# Side-chain changes in a minibinder against RegX3

The binder covered a surface of the Peptoniphilaceae sensory transduction protein RegX3 where helices, strands and loops presented hydrophobic patches among charged side chains. Nothing was tested at the bench: all structures and effects on binding were computed.

Target sequence: MRDYEILIAEDDESILHSIEIYLGNNDRYKTTGVSNGLDALEETKKKDYDLVIMDLMMPGMTGEDAIREIRRYSVVPILILSAKSEDLDKIMGLTLGADDYLTKPFNPMELLARVDAIIRRNHAYNSGEKDSEILIGDVKLLLDQRRVEVLGQSISLTPIEFQILALLMKHPGRVFSIEEIYEKIWKEPALDPKTVTVHIRRIREKIEVNPKHPRYIQVAWGLGYRFVNEKRSLENGKNQ

Starting binder sequence: MTLLQRLWAEWEKLYYKLRLMLRQAEEDGVPLDEEERDRLFSQWQKVDQYIEDYQKGDGTEEEFEALLEAIIAED

The predicted pose of the binder on its target:
Amino acid sequence: MRDYEILIAEDDESILHSIEIYLGNNDRYKTTGVSNGLDALEETKKKDYDLVIMDLMMPGMTGEDAIREIRRYSVVPILILSAKSEDLDKIMGLTLGADDYLTKPFNPMELLARVDAIIRRNHAYNSGEKDSEILIGDVKLLLDQRRVEVLGQSISLTPIEFQILALLMKHPGRVFSIEEIYEKIWKEPALDPKTVTVHIRRIREKIEVNPKHPRYIQVAWGLGYRFVNEKRSLENGKNQ
Amino acid sequence: MTLLQRLWAEWEKLYYKLRLMLRQAEEDGVPLDEEERDRLFSQWQKVDQYIEDYQKGDGTEEEFEALLEAIIAED
């Protein structure tokens, strides 16, 4: 039986303690608490975590700065904590590399459900896959390994980025609306379309030669995205 | 509101306007105004790009404010 290591970065001792209690009800979760972004960064370099829970508002190195630095070397899942009134802080955290968010105040069931989903998603995606390879143009998707190669070079994607890319590449040419992508990946009704577009940008930065004029992941009139293999991707848009 | 907040607000406004138009055409049989669709889609794509460029530091505050005001003025 494998224990899952969860790092919690939260400067409010009461909130940190509450999270430790809520997660401690699952004896497979081992938690480590830190109270600032610098200590969170040091912990992710020292040890392999299965999840980082990151408060955005911390003194010193903020959660946003910590996410940016962690993403320079790690694709560990990051769940951000944000106050209800900080809607754009959630989007900024996602832009910098976080995978999902949880709004404070949260109840124990909401926290556990989110954490369980992230852990399950990260470990179960590669299980039971029979077809392990999709190659379209220069992009090779290795489903059973959760790896992507572009022109033969390995590219690191977060679990959410990989899942979105896999969804699109499994159905080349098909337009998935922003709402459909959200619902298929997060398994919840789409509440915020901005989340999807932020992850699409991060994928494009990693797989497109020119993310502003993408060859592969193109936006479509149905307010969605599709994966195509066109050598002149600029011609898919009407506005020339 | 900060400039980034205003950019995201306009992004959302354009997204939901366009989404409503497309849904009405698809589900309710309302004839699609293709000129308005193209206009809204172009504006939405521009704001989407402005957000990305702004966050990367590819331009000045004044430049992005002017770009946003031009989008809003097309209302």

The binder had 75 residues, so every higher residue number below belongs to the target. Its helix 1 lay across target Leu88, Pro193, Lys194 and Leu223, while helix 2 faced target Trp221, Arg201 and Lys212. Each step altered the working design, meaning the best design up to that point, and was compared with it.

## Step 1: Gln5→Glu, Glu52→Trp, Lys56→Asp

Following Gln5→Glu, Glu52→Trp and Lys56→Asp, predicted binding to the target was enhanced. On helix 2, Glu52 had rested against target Arg201, close to the similarly charged Glu205. Trp52 removed that pairing and spread across Arg201, Arg204, Glu205, Pro211 and Lys212, whose aliphatic portions plausibly suited a broad ring. Position 56 exchanged a salt bridge with target Glu205 for one with Lys212, and position 5 stayed against Leu88. Binder Gln55 gained a hydrogen bond to Arg201, while Asp48 lost its bonds to that residue. All three changes were carried forward, their separate contributions unresolved.

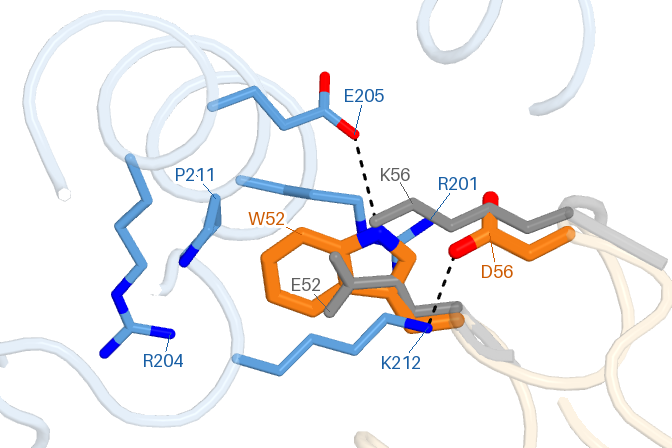
Glu52→Trp and Lys56→Asp beside target Arg201, Glu205 and Lys212, with old side chains gray, new ones orange and target residues blue. In every panel, a dashed line is a polar contact in that particular model; some don't hold up in repeat predictions, and the text doesn't count them.

## Step 2: Glu12→Val, Phe41→Leu, Trp52→Glu

The variant carrying Glu12→Val, Phe41→Leu and Trp52→Glu was predicted to associate far less readily than the working design. Val12 lost the salt bridge to target Lys194. Phe41 had covered target Val219, Ala220 and Trp221, but leucine only grazed that patch. Glu52 formed a salt bridge with Arg201, yet gave up much of the ring's packing and returned a negative charge near Glu205. The changes were discarded.

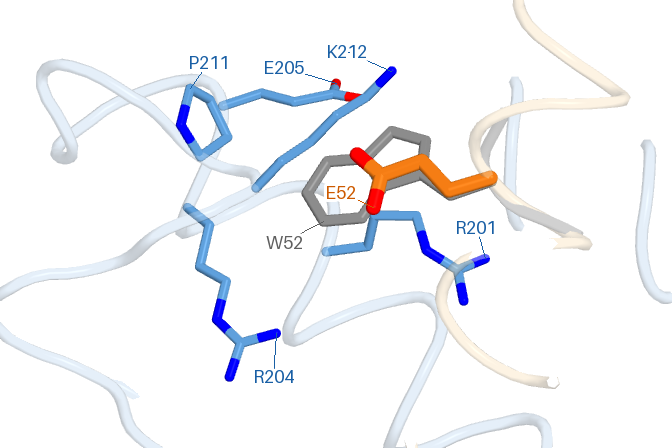
Trp52→Glu beside target Arg201, Arg204, Glu205, Pro211 and Lys212.

## Step 3: Tyr15→Leu, Leu18→Ile, Asp58→Gln

There was reason to expect that Tyr15→Leu, Leu18→Ile and Asp58→Gln made binding much weaker. On helix 1, Tyr15 had contacted target Ile178, Pro193 and Leu223, and Leu18 had also met Leu223. Asp58, in a binder loop, had paired with target Lys212. The variant could not be placed reliably on the target, so its contacts were unknown, and it was set aside.

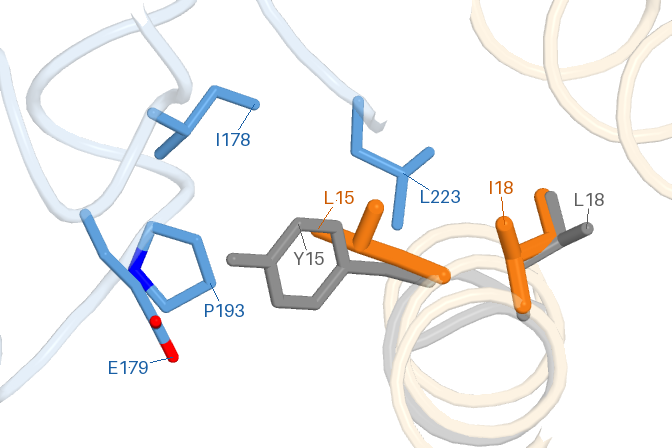
Tyr15→Leu and Leu18→Ile, overlaid on the earlier design's pose, near target Ile178, Pro193 and Leu223.

## Step 4: Trp11→Tyr, Trp52→Glu, Gln55→Asn

According to the prediction, Trp11→Tyr, Trp52→Glu and Gln55→Asn made the binder far worse at holding the target. Trp11 had lain against target Pro193, Lys194 and Thr197, while Trp52 and Gln55 had both engaged Arg201. No dependable arrangement of the complex emerged. Replacing a tryptophan on each helix may have removed too much buried surface, and the working design stood.

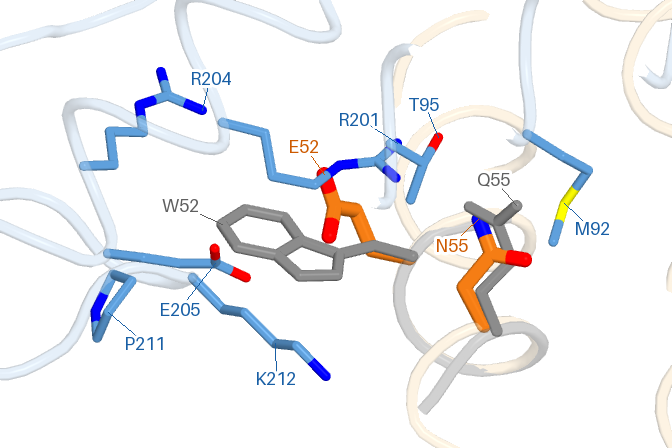
Trp52→Glu and Gln55→Asn, overlaid on the earlier design's pose, near target Thr95, Arg201 and Glu205.

## Step 5: Tyr15→Ile, Arg19→His, Asp56→Glu

The variant with Tyr15→Ile, Arg19→His and Asp56→Glu was modelled to bind the target far worse. The changes removed the Tyr15 ring and altered the salt-bridge partners of target Glu179 (Arg19) and Lys212 (Asp56). Isoleucine is branched near the backbone and histidine is usually uncharged, so either might have been a poor substitute. The variant's placement was too uncertain to check this, and it was dropped.

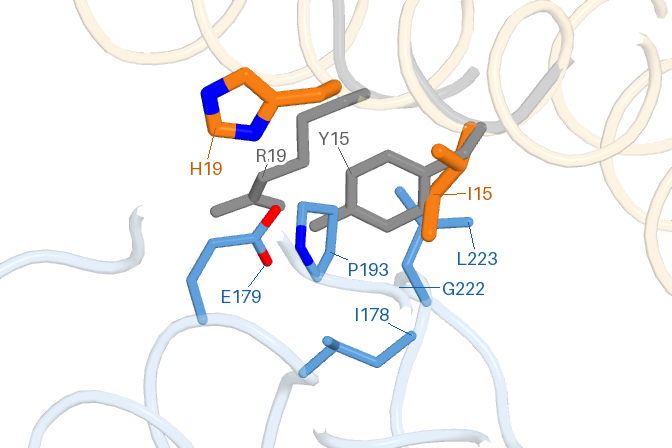
Tyr15→Ile and Arg19→His near target Ile178, Glu179, Pro193 and Leu223.

## Step 6: Leu4→Ile

Given Leu4→Ile, the binder was expected to bind the target about as before. Both isomers rested on target Leu88 from the start of helix 1, suggesting that either shape served this contact. Leu4 was retained.

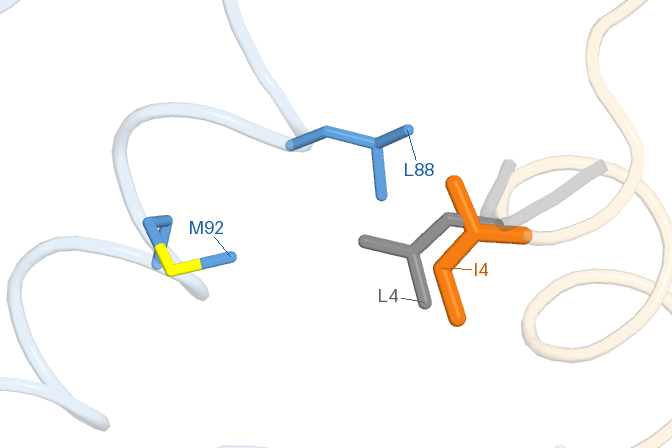
Leu4→Ile beside target Leu88 and Met92.

## Step 7: Tyr16→Phe

Following Tyr16→Phe, computed binding was essentially unaltered. Either ring lay against target Pro193, so the hydroxyl apparently contributed little. The working design kept Tyr16.

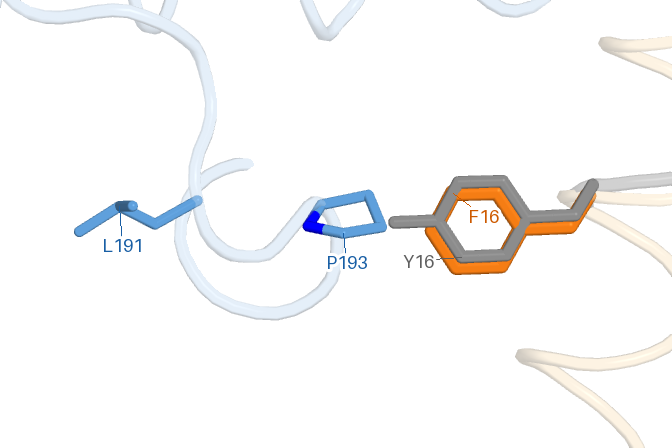
Tyr16→Phe beside target Leu191 and Pro193.

## Step 8: Leu18→Gly

The Leu18→Gly variant was predicted to associate more readily than the working design. Leucine had pressed against target Leu223, which glycine scarcely reached. However, binder Phe41 now contacted Leu223, and Trp11 gained target Ile178. Removing the side chain may have let these aromatic residues settle closer, outweighing glycine's usual cost within a helix. The change was carried forward.

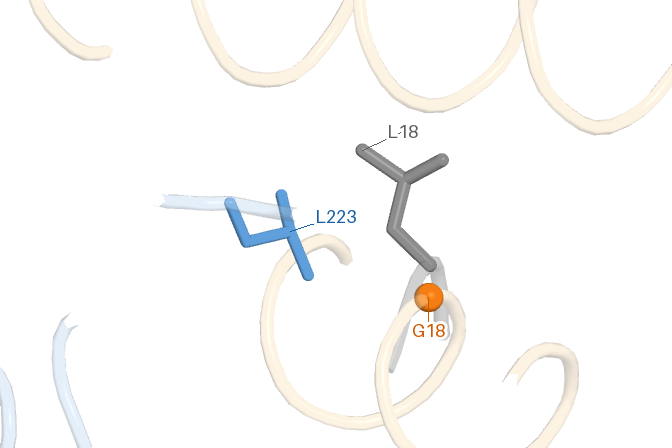
Leu18→Gly beside target Leu223.

## Step 9: Trp8→Gln

Trp8→Gln was expected to make binding much weaker. From helix 1, the tryptophan had spanned target Ile91, Lys194, Thr197, Val198 and Arg201, whereas glutamine reached only Lys194. Binder Asp48 also lost a hydrogen bond to Thr197, although Leu22 gained contact with target Trp221. A smaller, polar side chain probably could not fill this site between target helices, and Trp8 stayed.

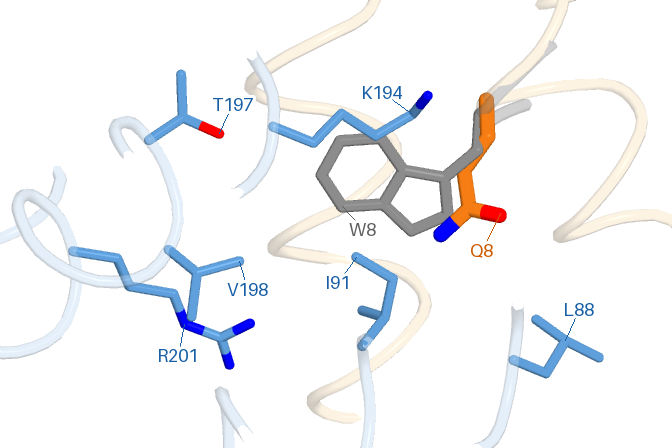
Trp8→Gln among target Ile91, Lys194, Thr197, Val198 and Arg201.

## Step 10: Tyr15→Arg, Phe41→Ile, Gln49→Asp

In the prediction, Tyr15→Arg, Phe41→Ile and Gln49→Asp left the binder far worse at holding the target. Arg15 gained a salt bridge to target Glu179 but lost Ile178. Ile41 kept target Trp221 and Leu223 but lost Gly222, and Asp49 gave up a marginal contact with Lys212. Binder Trp8, Tyr16 and Trp52 also lost packing, while Leu22 and Leu32 reached Trp221. The new contacts apparently did not compensate for the disturbed aromatic packing, and the changes were rejected.

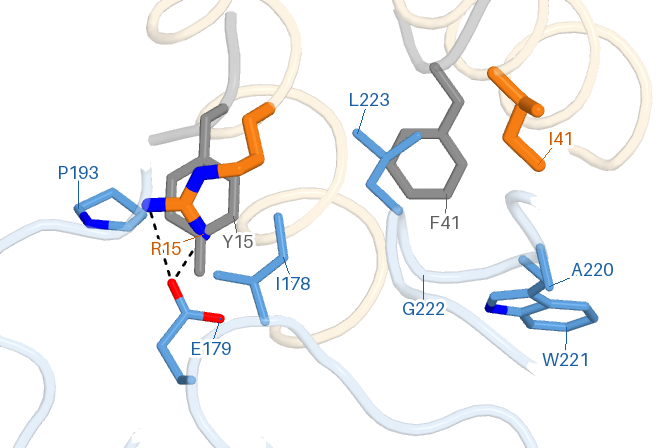
Tyr15→Arg and Phe41→Ile near target Ile178, Glu179, Trp221 and Leu223.

## Step 11: Trp44→Tyr

The Trp44→Tyr variant was modelled to bind about as well as the working design. This helix 2 position kept target Leu223 and exchanged Ile178 for Val219. Binder Tyr15 gained a hydrogen bond to target Glu179, Met21 and Leu40 met target Trp221, and Glu12 lost its packing against Lys194. Gains and losses seemed to balance, and the change was not adopted at this step.

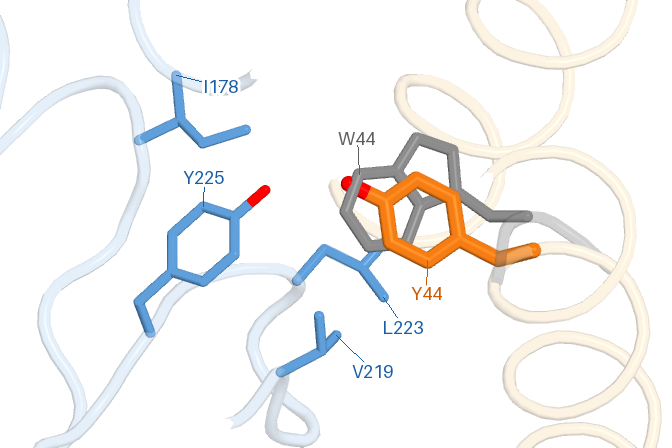
Trp44→Tyr among target Ile178, Val219, Leu223 and Tyr225.

## Step 12: Glu12→Val

With Glu12→Val, the binder was expected to bind much as it had. Valine still touched target Lys194, and losing the salt bridge there may have been offset by relief of repulsion from target Asp192. This suggested that the predicted loss in step 2 arose mainly at position 41, position 52 or both. Glu12 remained.

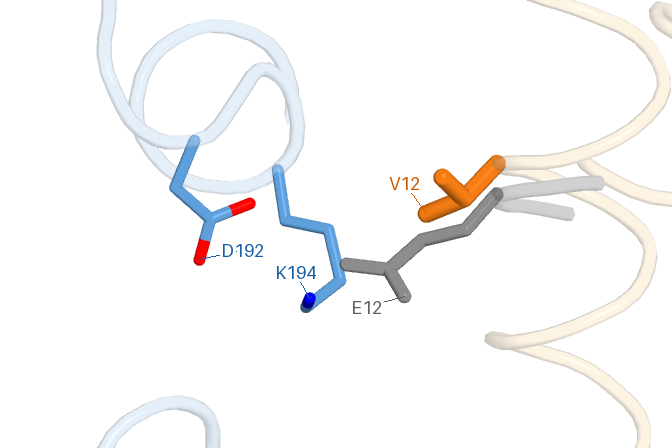
Glu12→Val beside target Asp192 and Lys194.

## Step 13: Phe41→Tyr, Asp48→Asn, Asp56→Pro

Following Phe41→Tyr, Asp48→Asn and Asp56→Pro, predicted binding was greatly reduced. Tyr41 stayed on the hydrophobic patch and added a hydrogen bond to the backbone of target Val219. Asp48 had by now bonded to both Thr197 and Arg201 of the target, but asparagine made only glancing contacts. Binder positions 56 and 58 lost their salt bridges to Lys212, and Gln55 lost its hydrogen bond to Arg201. Proline may have distorted the end of helix 2, though its effect was not isolated. None of the changes was kept.

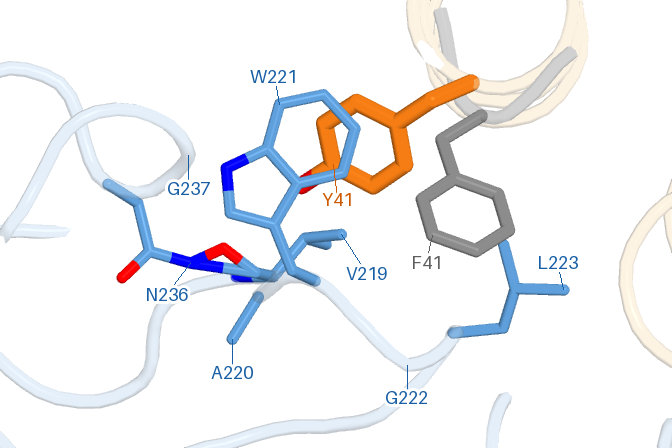
Phe41→Tyr beside target Val219, Ala220, Trp221 and Leu223.

## Step 14: Asp58→Glu

The Asp58→Glu variant was computed to associate about as readily as the working design. The longer acid preserved the salt bridge to target Lys212, against which binder Gln49 now also rested. The loop appeared to tolerate either length, and Asp58 was retained.

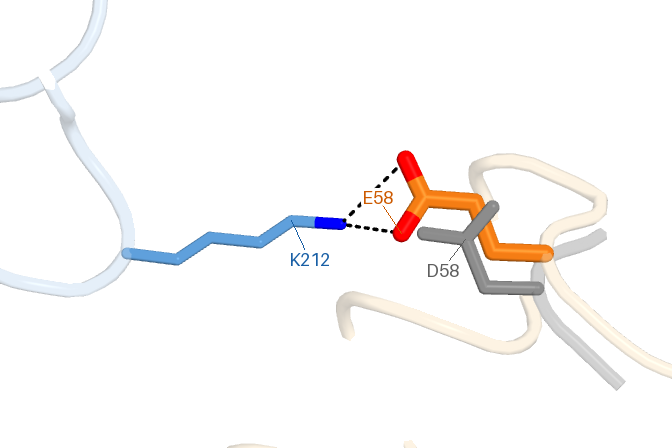
Asp58→Glu beside target Lys212.

## Step 15: Leu22→Tyr, Trp44→Tyr, Gln55→Glu

There was reason to expect that Leu22→Tyr, Trp44→Tyr and Gln55→Glu made binding stronger. On helix 1, Tyr22 kept target Gly222 and added Trp221, while Glu55 replaced a hydrogen bond to target Arg201 with a salt bridge. Tyr44 again exchanged Ile178 for Val219, with neighbouring shifts much like those in step 11. Because Tyr44 alone had made little difference, the benefit probably involved the ring at 22, the charge at 55 or the combination. All three were carried forward.

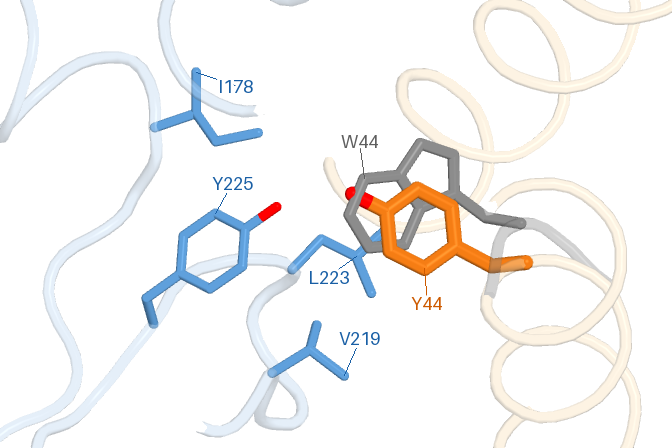
Trp44→Tyr near target Ile178, Val219, Leu223 and Tyr225.

## Step 16: Phe41→Leu, Trp52→Gln, Asp56→Tyr

According to the prediction, Phe41→Leu, Trp52→Gln and Asp56→Tyr made the binder worse at holding the target. Of the target residues under the former rings, Leu41 kept only Trp221 and Gln52 only Arg201. Tyr56 traded the Lys212 salt bridge for packing and a hydrogen bond with target Glu205, which seemingly did not make up for the losses. The changes were discarded.

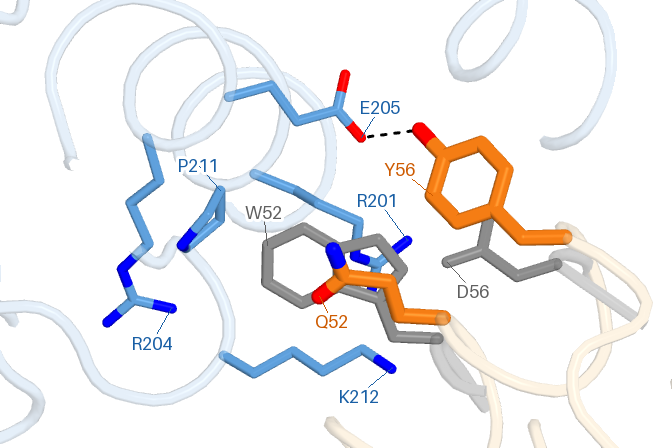
Trp52→Gln and Asp56→Tyr beside target Arg201, Glu205 and Lys212.

## The resulting design

The best design overall came from step 15 and was predicted to bind far better than the starting binder, with a confidently modelled interface. It carried Gln5→Glu, Leu18→Gly, Leu22→Tyr, Trp44→Tyr, Glu52→Trp, Gln55→Glu and Lys56→Asp.

Final binder sequence: MTLLERLWAEWEKLYYKGRLMYRQAEEDGVPLDEEERDRLFSQYQKVDQYIWDYEDGDGTEEEFEALLEAIIAED

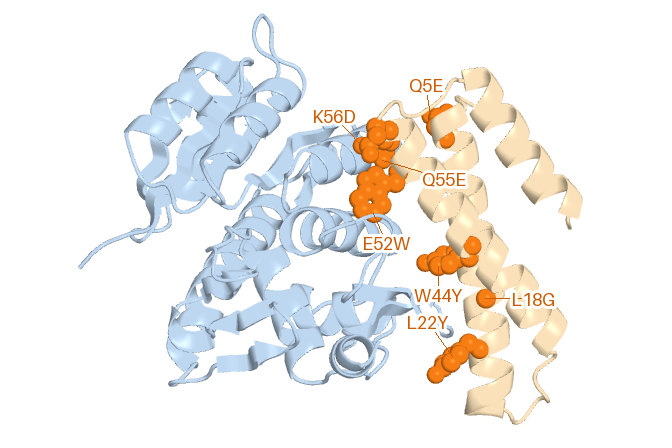
The whole final complex, with the target pale blue, the binder pale orange and side chains differing from the start as orange spheres.

## What the target wanted from a binder

The predictions favored aromatic side chains along both binding helices. The clearest case was Trp8, against target Ile91 and Val198. Evidence from combined changes also supported Trp11 and Tyr15 around target Ile178 and Pro193, Phe41 and Tyr22 at Trp221, and Trp52 between Arg201 and Lys212. Bulk was not favored everywhere, since glycine outperformed leucine at binder position 18, beside target Leu223.

The favored designs also placed acids at binder positions 55, 56 and 58, facing target Arg201 and Lys212. Binder positions 4, 16, 44 and 58 tolerated conservative replacements, and position 12 accepted valine. The predictions argued against replacing the main rings with smaller, aliphatic or charged side chains, even where a salt bridge was gained. Less certainly, they disfavored an acid beside target Glu205, loss of the charge on binder Asp48, and proline in helix 2.